Client: Which surface of the sulfur carrier protein FdhD does this 75-residue minibinder cover?

The target is: MGASPLGFYCLIVSEKEIREIRSTTVRSRILRVDGGKSRPEEDRLSVEEPLEIAVQSGRETLPLGVAFRTPGDDEALVLGMLHNEGVIKAYADVVSIRFTQEKGATMPAWRAMAKVKDHVSFDTERHSRAFPISSACGACGKSALESLRIEKEDRFHDACGPRFSEALLLDLPRRLEEQQSDFQRTGGLHAAARFNGDGRLIAAAEDIGRHNAMDKLVGAWLRDGGKEPWDEQAILYSGRLGYDLMQKALAAGCPLLVSIGAPSSFAVELATLFNVTLVGFLRGQRFNVYSSPQRIQFTD

The starting binder is: MILEFITKLVILKKSGDDDLELKIKLLAELAMEIQKYYYKSVREGNKEDARIAKILAFIANSLITEAVIKKLERR

Structure prediction before any mutation:
Amino acid sequence: MGASPLGFYCLIVSEKEIREIRSTTVRSRILRVDGGKSRPEEDRLSVEEPLEIAVQSGRETLPLGVAFRTPGDDEALVLGMLHNEGVIKAYADVVSIRFTQEKGATMPAWRAMAKVKDHVSFDTERHSRAFPISSACGACGKSALESLRIEKEDRFHDACGPRFSEALLLDLPRRLEEQQSDFQRTGGLHAAARFNGDGRLIAAAEDIGRHNAMDKLVGAWLRDGGKEPWDEQAILYSGRLGYDLMQKALAAGCPLLVSIGAPSSFAVELATLFNVTLVGFLRGQRFNVYSSPQRIQFTD
Amino acid sequence: MILEFITKLVILKKSGDDDLELKIKLLAELAMEIQKYYYKSVREGNKEDARIAKILAFIANSLITEAVIKKLERR
Repeated sequence: MGASPLGFYCLIVSEKEIREIRSTTVRSRILRVDGGKSRPEEDRLSVEEPLEIAVQSGRETLPLGVAFRTPGDDEALVLGMLHNEGVIKAYADVVSIRFTQEKGATMPAWRAMAKVKDHVSFDTERHSRAFPISSACGACGKSALESLRIEKEDRFHDACGPRFSEALLLDLPRRLEEQQSDFQRTGGLHAAARFNGDGRLIAAAEDIGRHNAMDKLVGAWLRDGGKEPWDEQAILYSGRLGYDLMQKALAAGCPLLVSIGAPSSFAVELATLFNVTLVGFLRGQRFNVYSSPQRIQFTD
Repeated sequence: MILEFITKLVILKKSGDDDLELKIKLLAELAMEIQKYYYKSVREGNKEDARIAKILAFIANSLITEAVIKKLERR
């Protein structure tokens, strides 16, 4: 049974079984310091664990890297990463995603092997550099705008829609919170969610990594058949809006992005260039509009 | 292409405010055309057109924002 001197063995499990086995939080003993007093307490921390990811086409295997993520929906994470980097266009491009865990190691590692159909082609050099671990050197000396991987097709049907009311935008965080009563609500997870124009929550995902939360959101959409296109929806983010999150939203085709956090200058530039309505600092009863305000129905 | 975009932006900027909803729609549609041309220019290595299209996209967005503000102020 042992395939190596270290006594490793693999347990193959479905994504559903992984969710049932792994908690999204872990308990930690701490010293709480408050008002000059210290006392021992137990705290709950969001899980961050490595997932090694590889893609297989025919007989070739391309290692993509390691994602540090919150377990619970690794299939959606992998699907979203592959889609957002242009490796796949639909769920049907994927034959299988297998998850294995090596036992007996000092730190057991999960691995994902995504087998794609033989006619799905990928550029080994381009795609191996698209993922977070390899990106540190691949973009040196290039403008972030020149590195965009947006296909040529029209992304938005309506230059002025969808229209979301001011009141609805302010209410989105509450609507998200109501639907996630069964999830662990820690201060350590980022959320990404999509809403239709009536304010209905379509889907949500959480992860300690904000990029992972967005990839999970896209991957779940692909897994459900790509129904309910994004061009009539808004995305709500819990974290900061940087270049990477903006590109993922552009690749998904969503024209309205809303964040509790701050946008970067690159995010505003991309939103302006691609006619995306960008809302930041959504807090309490206020928010800032950075671009394309025509998609917001303001109160009289 | 660039001259055409400039001409349309000038026409829309100079147009009256009799129908701000229509003005906003036309500006937003023009912004999308400029965005498509920007992307094309970058892909083709046309650095001068890409630079100019980027400026025009920012101008279009500013005009949209001004029109939205005017619409709100009339209420």

Consultant: Its second and third helices lie across the target helix bearing Glu269, Thr272 and Leu273, and reach the stretches around Ala159 and Pro293. Every residue numbered above 75 is the target's. All structures and binding outcomes here come from computed predictions, not measurements.

Client: Does N61M with V68I reduce predicted binding?

Consultant: Yes, it reduces it. The binder's Asn61 rests on Thr272 and hydrogen bonds to Ser292, while Val68 sits against Pro293 and Phe298. Methionine lacks asparagine's polar amide and isoleucine adds bulk. Either could be responsible, and the variant cannot be placed reliably. The starting design stays.

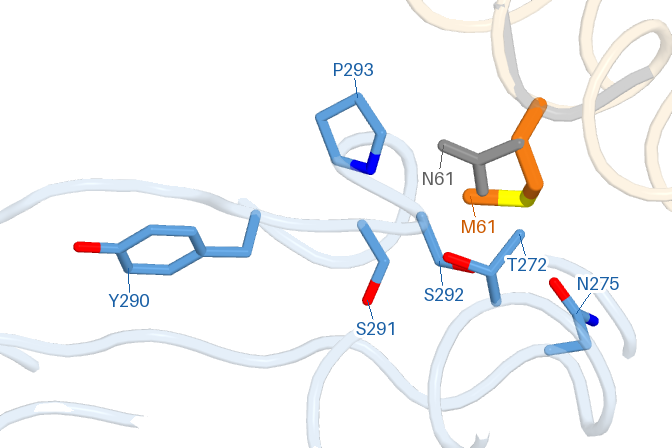
N61M overlaid on the earlier pose near Thr272 and Ser292, with the old side chain gray, the new one orange and target residues blue. Each close-up shows one of several predicted models, with close polar atoms joined by dashes; some don't hold up in repeat predictions, and the text doesn't count them.

Client: What is the verdict on Y39H: tighter, looser or the same?

Consultant: Tighter, by prediction. Tyr39, on the binder's second helix, touches Ile150 and hydrogen bonds to its backbone. Histidine instead bonds to the Leu273 backbone and nestles among Glu153, Phe156 and Phe274, while the binder's Gln35 and Lys36 pick up Phe156. The smaller polar ring seems to suit this spot. Y39H carries forward.

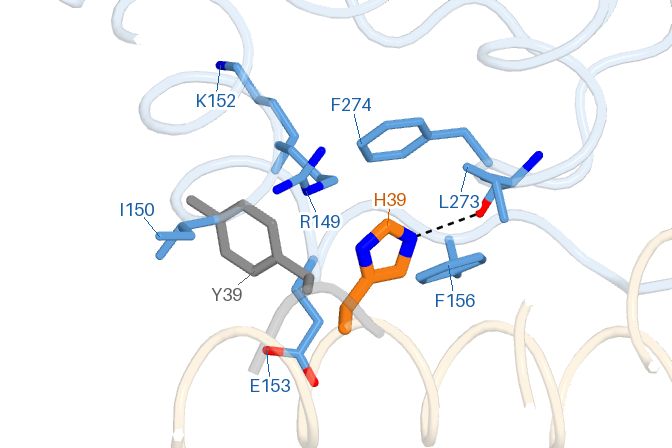
Y39H beside the target's Ile150, Phe156, Leu273 and Phe274.

Client: Do V42K, R43A, F58M and R75N cost us anything?

Consultant: Yes, predicted binding drops, so we drop them too. Beforehand, Val42 grazes Arg149, Arg43 forms a salt bridge with Glu153, Phe58 covers Glu269 and Thr272, and Arg75 bonds to the Thr299 backbone. Alanine cannot keep that bridge, and lysine brings positive charge near Arg149, but no dependable pose emerges and no single change can be blamed.

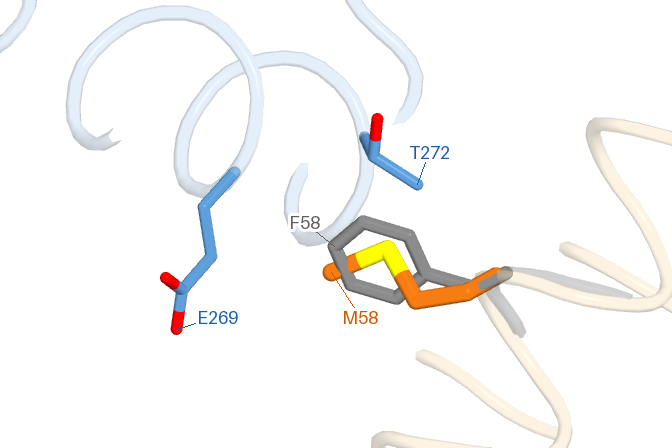
F58M beside the target's Glu269 and Thr272.

Client: Does H39R with R43K show enhanced affinity over the best design so far?

Consultant: No, predicted affinity is greatly diminished, and the placement is uncertain. Lysine retains the charge that Arg43 offers Glu153, though with less reach. Arginine at 39 puts a long, charged chain where a compact ring meets Phe156 and Phe274, plausibly the bigger disruption. Neither is kept.

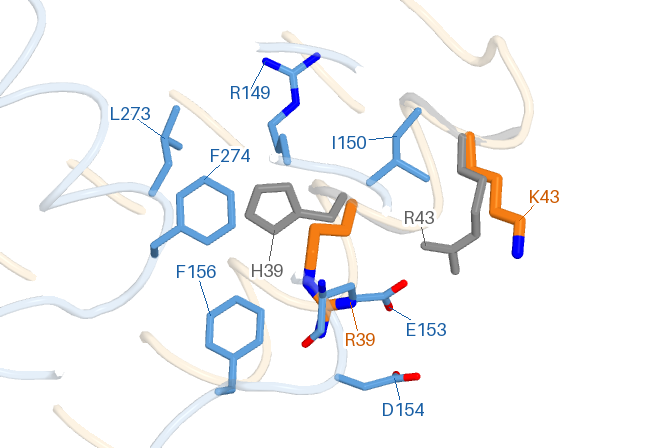
H39R and R43K overlaid on the earlier pose near the target's Glu153, Phe156 and Phe274.

Client: Does Y38E with R75I reduce binding?

Consultant: Yes, sharply in the prediction, leaving no trustworthy pose. The binder's Tyr38 leans on Leu273, a greasy partner ill suited to glutamate. Its terminal Arg75 also gives up a positive charge beside Asp300. Both may contribute, and both are discarded.

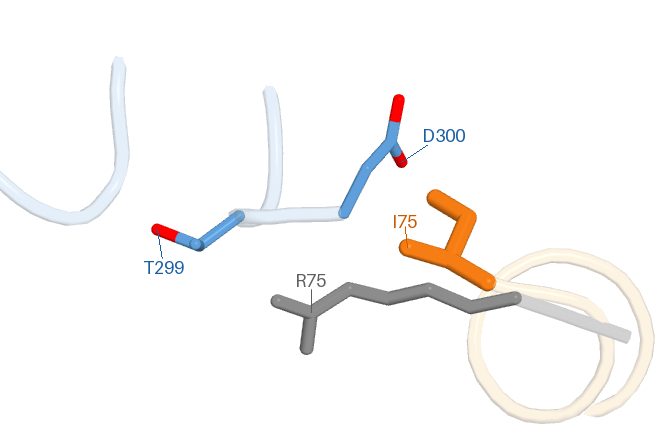
R75I overlaid on the earlier pose near the target's Thr299 and Asp300.

Client: And V68A alone: tighter, looser or the same?

Consultant: Much looser, as modelled. Val68, on the binder's third helix, spans Pro293 and Phe298. The new contacts are uncertain, but alanine is probably too short to cover that nonpolar patch. Valine stays.

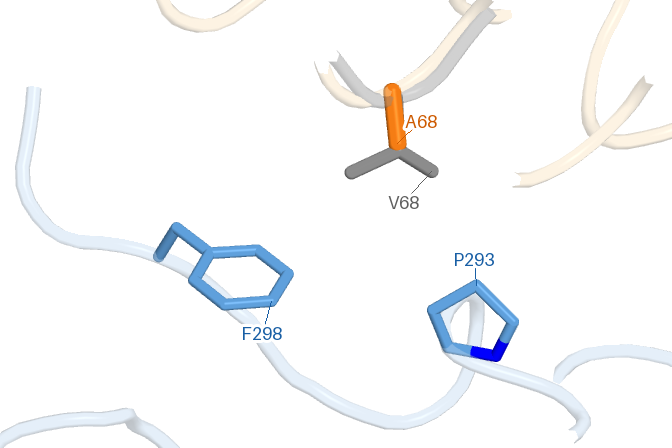
V68A overlaid on the earlier pose near the target's Pro293 and Phe298.

Client: Does F58I cost us any binding?

Consultant: Yes, a loss is predicted, with no clear docking arrangement. Phe58 lies across the target's Glu269 and Thr272. Isoleucine is hydrophobic too, as is the earlier methionine, so the broad, flat ring may be what matters. We keep it.

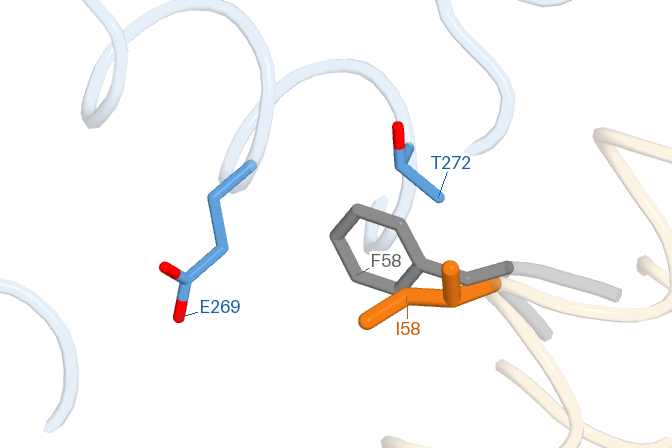
F58I beside the target's Glu269 and Thr272.

Client: Does K36L with V68L enhance affinity?

Consultant: No, computed affinity falls steeply, so neither stays. Lys36 lies along the target's Phe156, and Val68 on Pro293 and Phe298; where the leucines would sit is unclear. Position 68 may need valine's particular size, although both larger replacements come with another change.

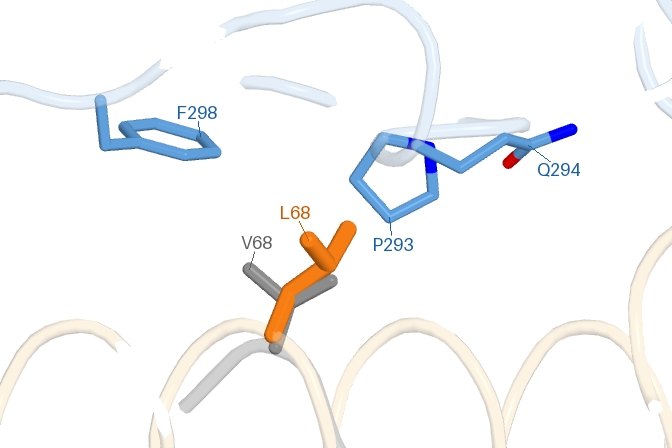
V68L overlaid on the earlier pose near the target's Pro293 and Phe298.

Client: Do E21R, Y38R and T65P reduce binding?

Consultant: Yes, predicted binding is far weaker. No reliable pose remains, and each change is suspect. E21R turns a salt bridge with Arg163 into a pairing of like charges, Y38R takes the ring off Leu273, and proline may distort the third helix where Thr65 brushes Pro293. All are set aside.

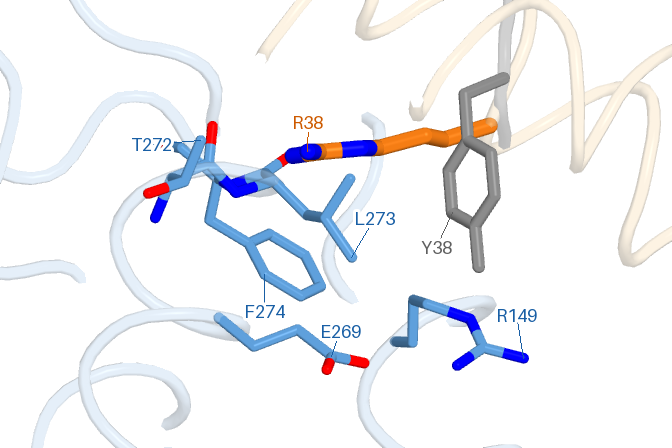
Y38R overlaid on the earlier pose near the target's Arg149 and Leu273.

Client: Your verdict on I24L with Y38D?

Consultant: Far looser, the prediction says, so we leave both. The variant's contacts are unresolved. Ile24 only skims the target's Gln294 and leucine is a mild substitute, so a short, charged aspartate facing Leu273 seems the likelier problem.

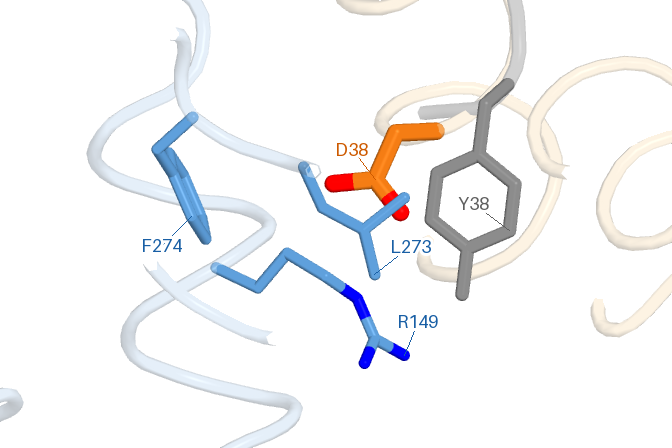
Y38D overlaid on the earlier pose near the target's Arg149 and Leu273.

Client: Is there a cost to H39F with R75I?

Consultant: Yes, modelled binding weakens. Phe39 reaches Leu145, Leu273 and Phe274 but cannot make histidine's backbone hydrogen bond, and binder positions 35, 36 and 39 all lose Phe156. Ile75 still touches Asp300, without the bond to Thr299. Greasy contact apparently fails to make up for these losses. The Y39H design remains the best design so far.

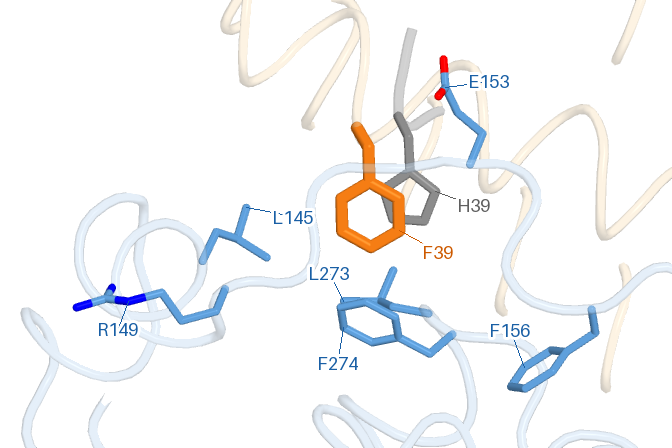
H39F among the target's Leu145, Phe156, Leu273 and Phe274.

Client: Does I24H with Y38M improve affinity?

Consultant: No, expected affinity is much lower, with no convincing pose. Methionine is uncharged, so avoiding charge beside the target's Leu273 may not be enough; position 38 may need a ring. Histidine near Gln294 could also contribute. Neither goes forward.

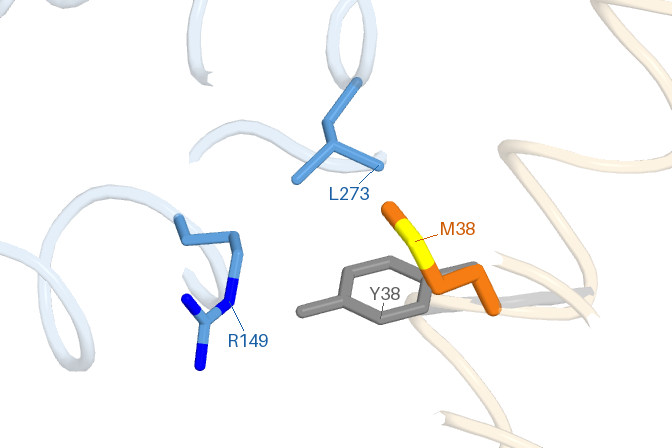
Y38M overlaid on the earlier pose near the target's Arg149 and Leu273.

Client: Does L72I with R75Q reduce binding?

Consultant: No, it increases predicted binding. Ile72, near the end of the third helix, meets Phe298 as leucine does, while Gln75 lets go of Thr299 and Asp300. These contacts don't explain the gain. Both changes carry forward.

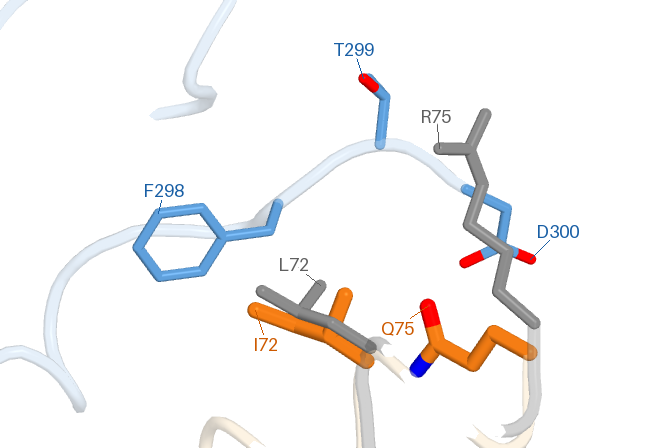
L72I and R75Q near the target's Phe298, Thr299 and Asp300.

Client: Tighter, looser or the same with K13A, M32L, Y38F and I55E?

Consultant: Predicted tighter, and all four are kept. Phe38 holds Leu273 and adds Leu145, consistent with the ring mattering more than tyrosine's hydroxyl. Leu32 preserves methionine's contacts with Phe156 and Ala159. Positions 13 and 55 have no lasting target contact before or after. Elsewhere, the binder's Lys54 gains Leu273 and Gln35 loses Phe156. The credit belongs to the group.

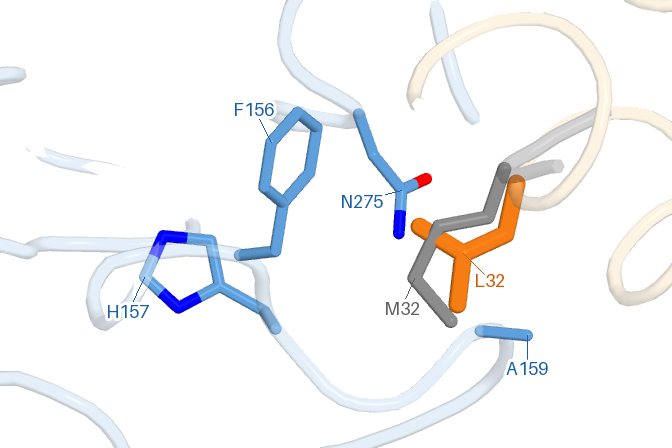
M32L beside the target's Phe156 and Ala159.

Client: Does N61H cost us anything?

Consultant: Yes, computed binding falls. The binder's Asn61 touches Ser291 and hydrogen bonds to the Ser292 backbone. Histidine keeps Ser291 and adds Thr272 but loses the bond, apparently a poor trade in this setting. The best design so far is unchanged.

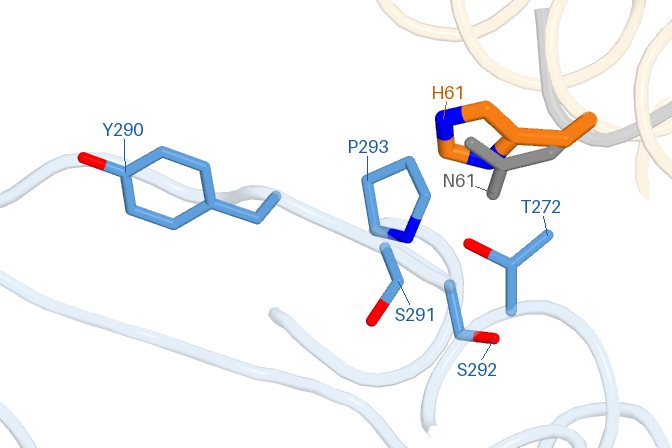
N61H near the target's Thr272, Ser291 and Ser292.

Client: Does combining A31Q, A57V and N61H enhance affinity?

Consultant: Yes, predicted affinity is enhanced, and all three stay. Val57 settles onto Thr272 and Leu273, which alanine hardly reaches, and Gln31 makes light new contact with Thr272 and Ser292. His61 again meets Thr272 and Ser291. The binder's Leu32 also gains Asn275, and Gln75 bonds to the Asp300 backbone. Since N61H alone is unfavorable, one or both companions make the difference, perhaps by filling space against the target helix.

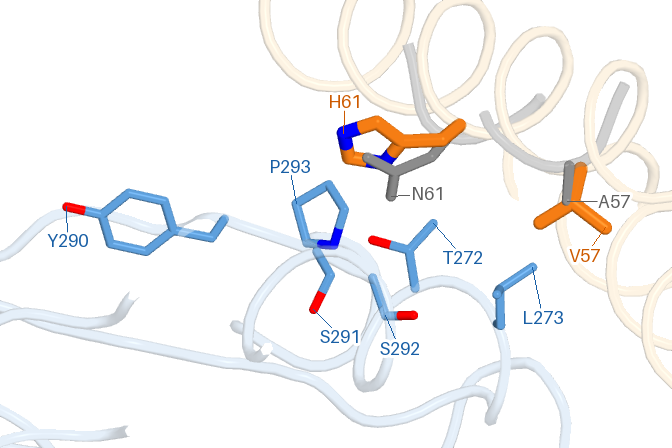
N61H and A57V near the target's Thr272, Leu273 and Ser291.

Client: Which design is best overall?

Consultant: This one, predicted to bind far better than the start. It carries K13A, A31Q, M32L, Y38F, Y39H, I55E, A57V, N61H, L72I and R75Q.

Its sequence is: MILEFITKLVILAKSGDDDLELKIKLLAELQLEIQKYFHKSVREGNKEDARIAKELVFIAHSLITEAVIKKIERQ

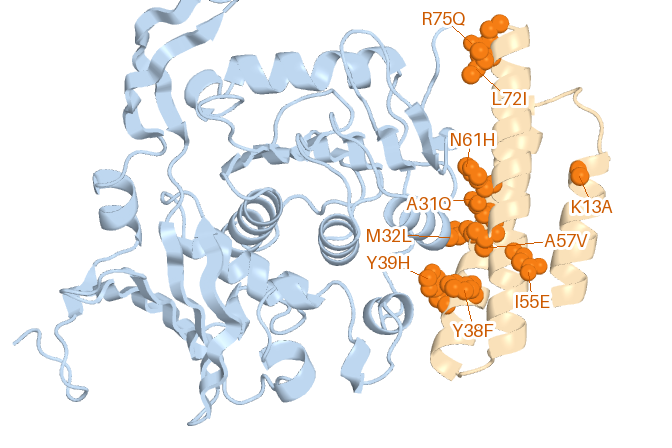
The final complex, with the target pale blue, the binder pale orange and side chains that differ from the start as orange spheres.

Client: So what does this target want from a binder?

Consultant: The predictions favor close, mostly nonpolar coverage of its helix around Thr272 and Leu273, with aromatic rings at binder positions 38 and 58. At 39 they favor histidine, which combines aromatic contact with a backbone hydrogen bond. Valine at 68 suits Pro293 and Phe298, with Ile72 alongside, and Leu32 covers Phe156 and Ala159. His61 is favored only in the company of Gln31 and Val57; otherwise asparagine does better. Salt bridges from Glu21 to Arg163 and Lys54 to Glu269 persist, though neither is examined alone.

They argue against shrinking Val68 or replacing Phe58 with an aliphatic chain. Less directly, since the changes come in groups, they disfavor enlarging 68, charged or ringless residues at 38, arginine or phenylalanine at 39, and proline within the third helix.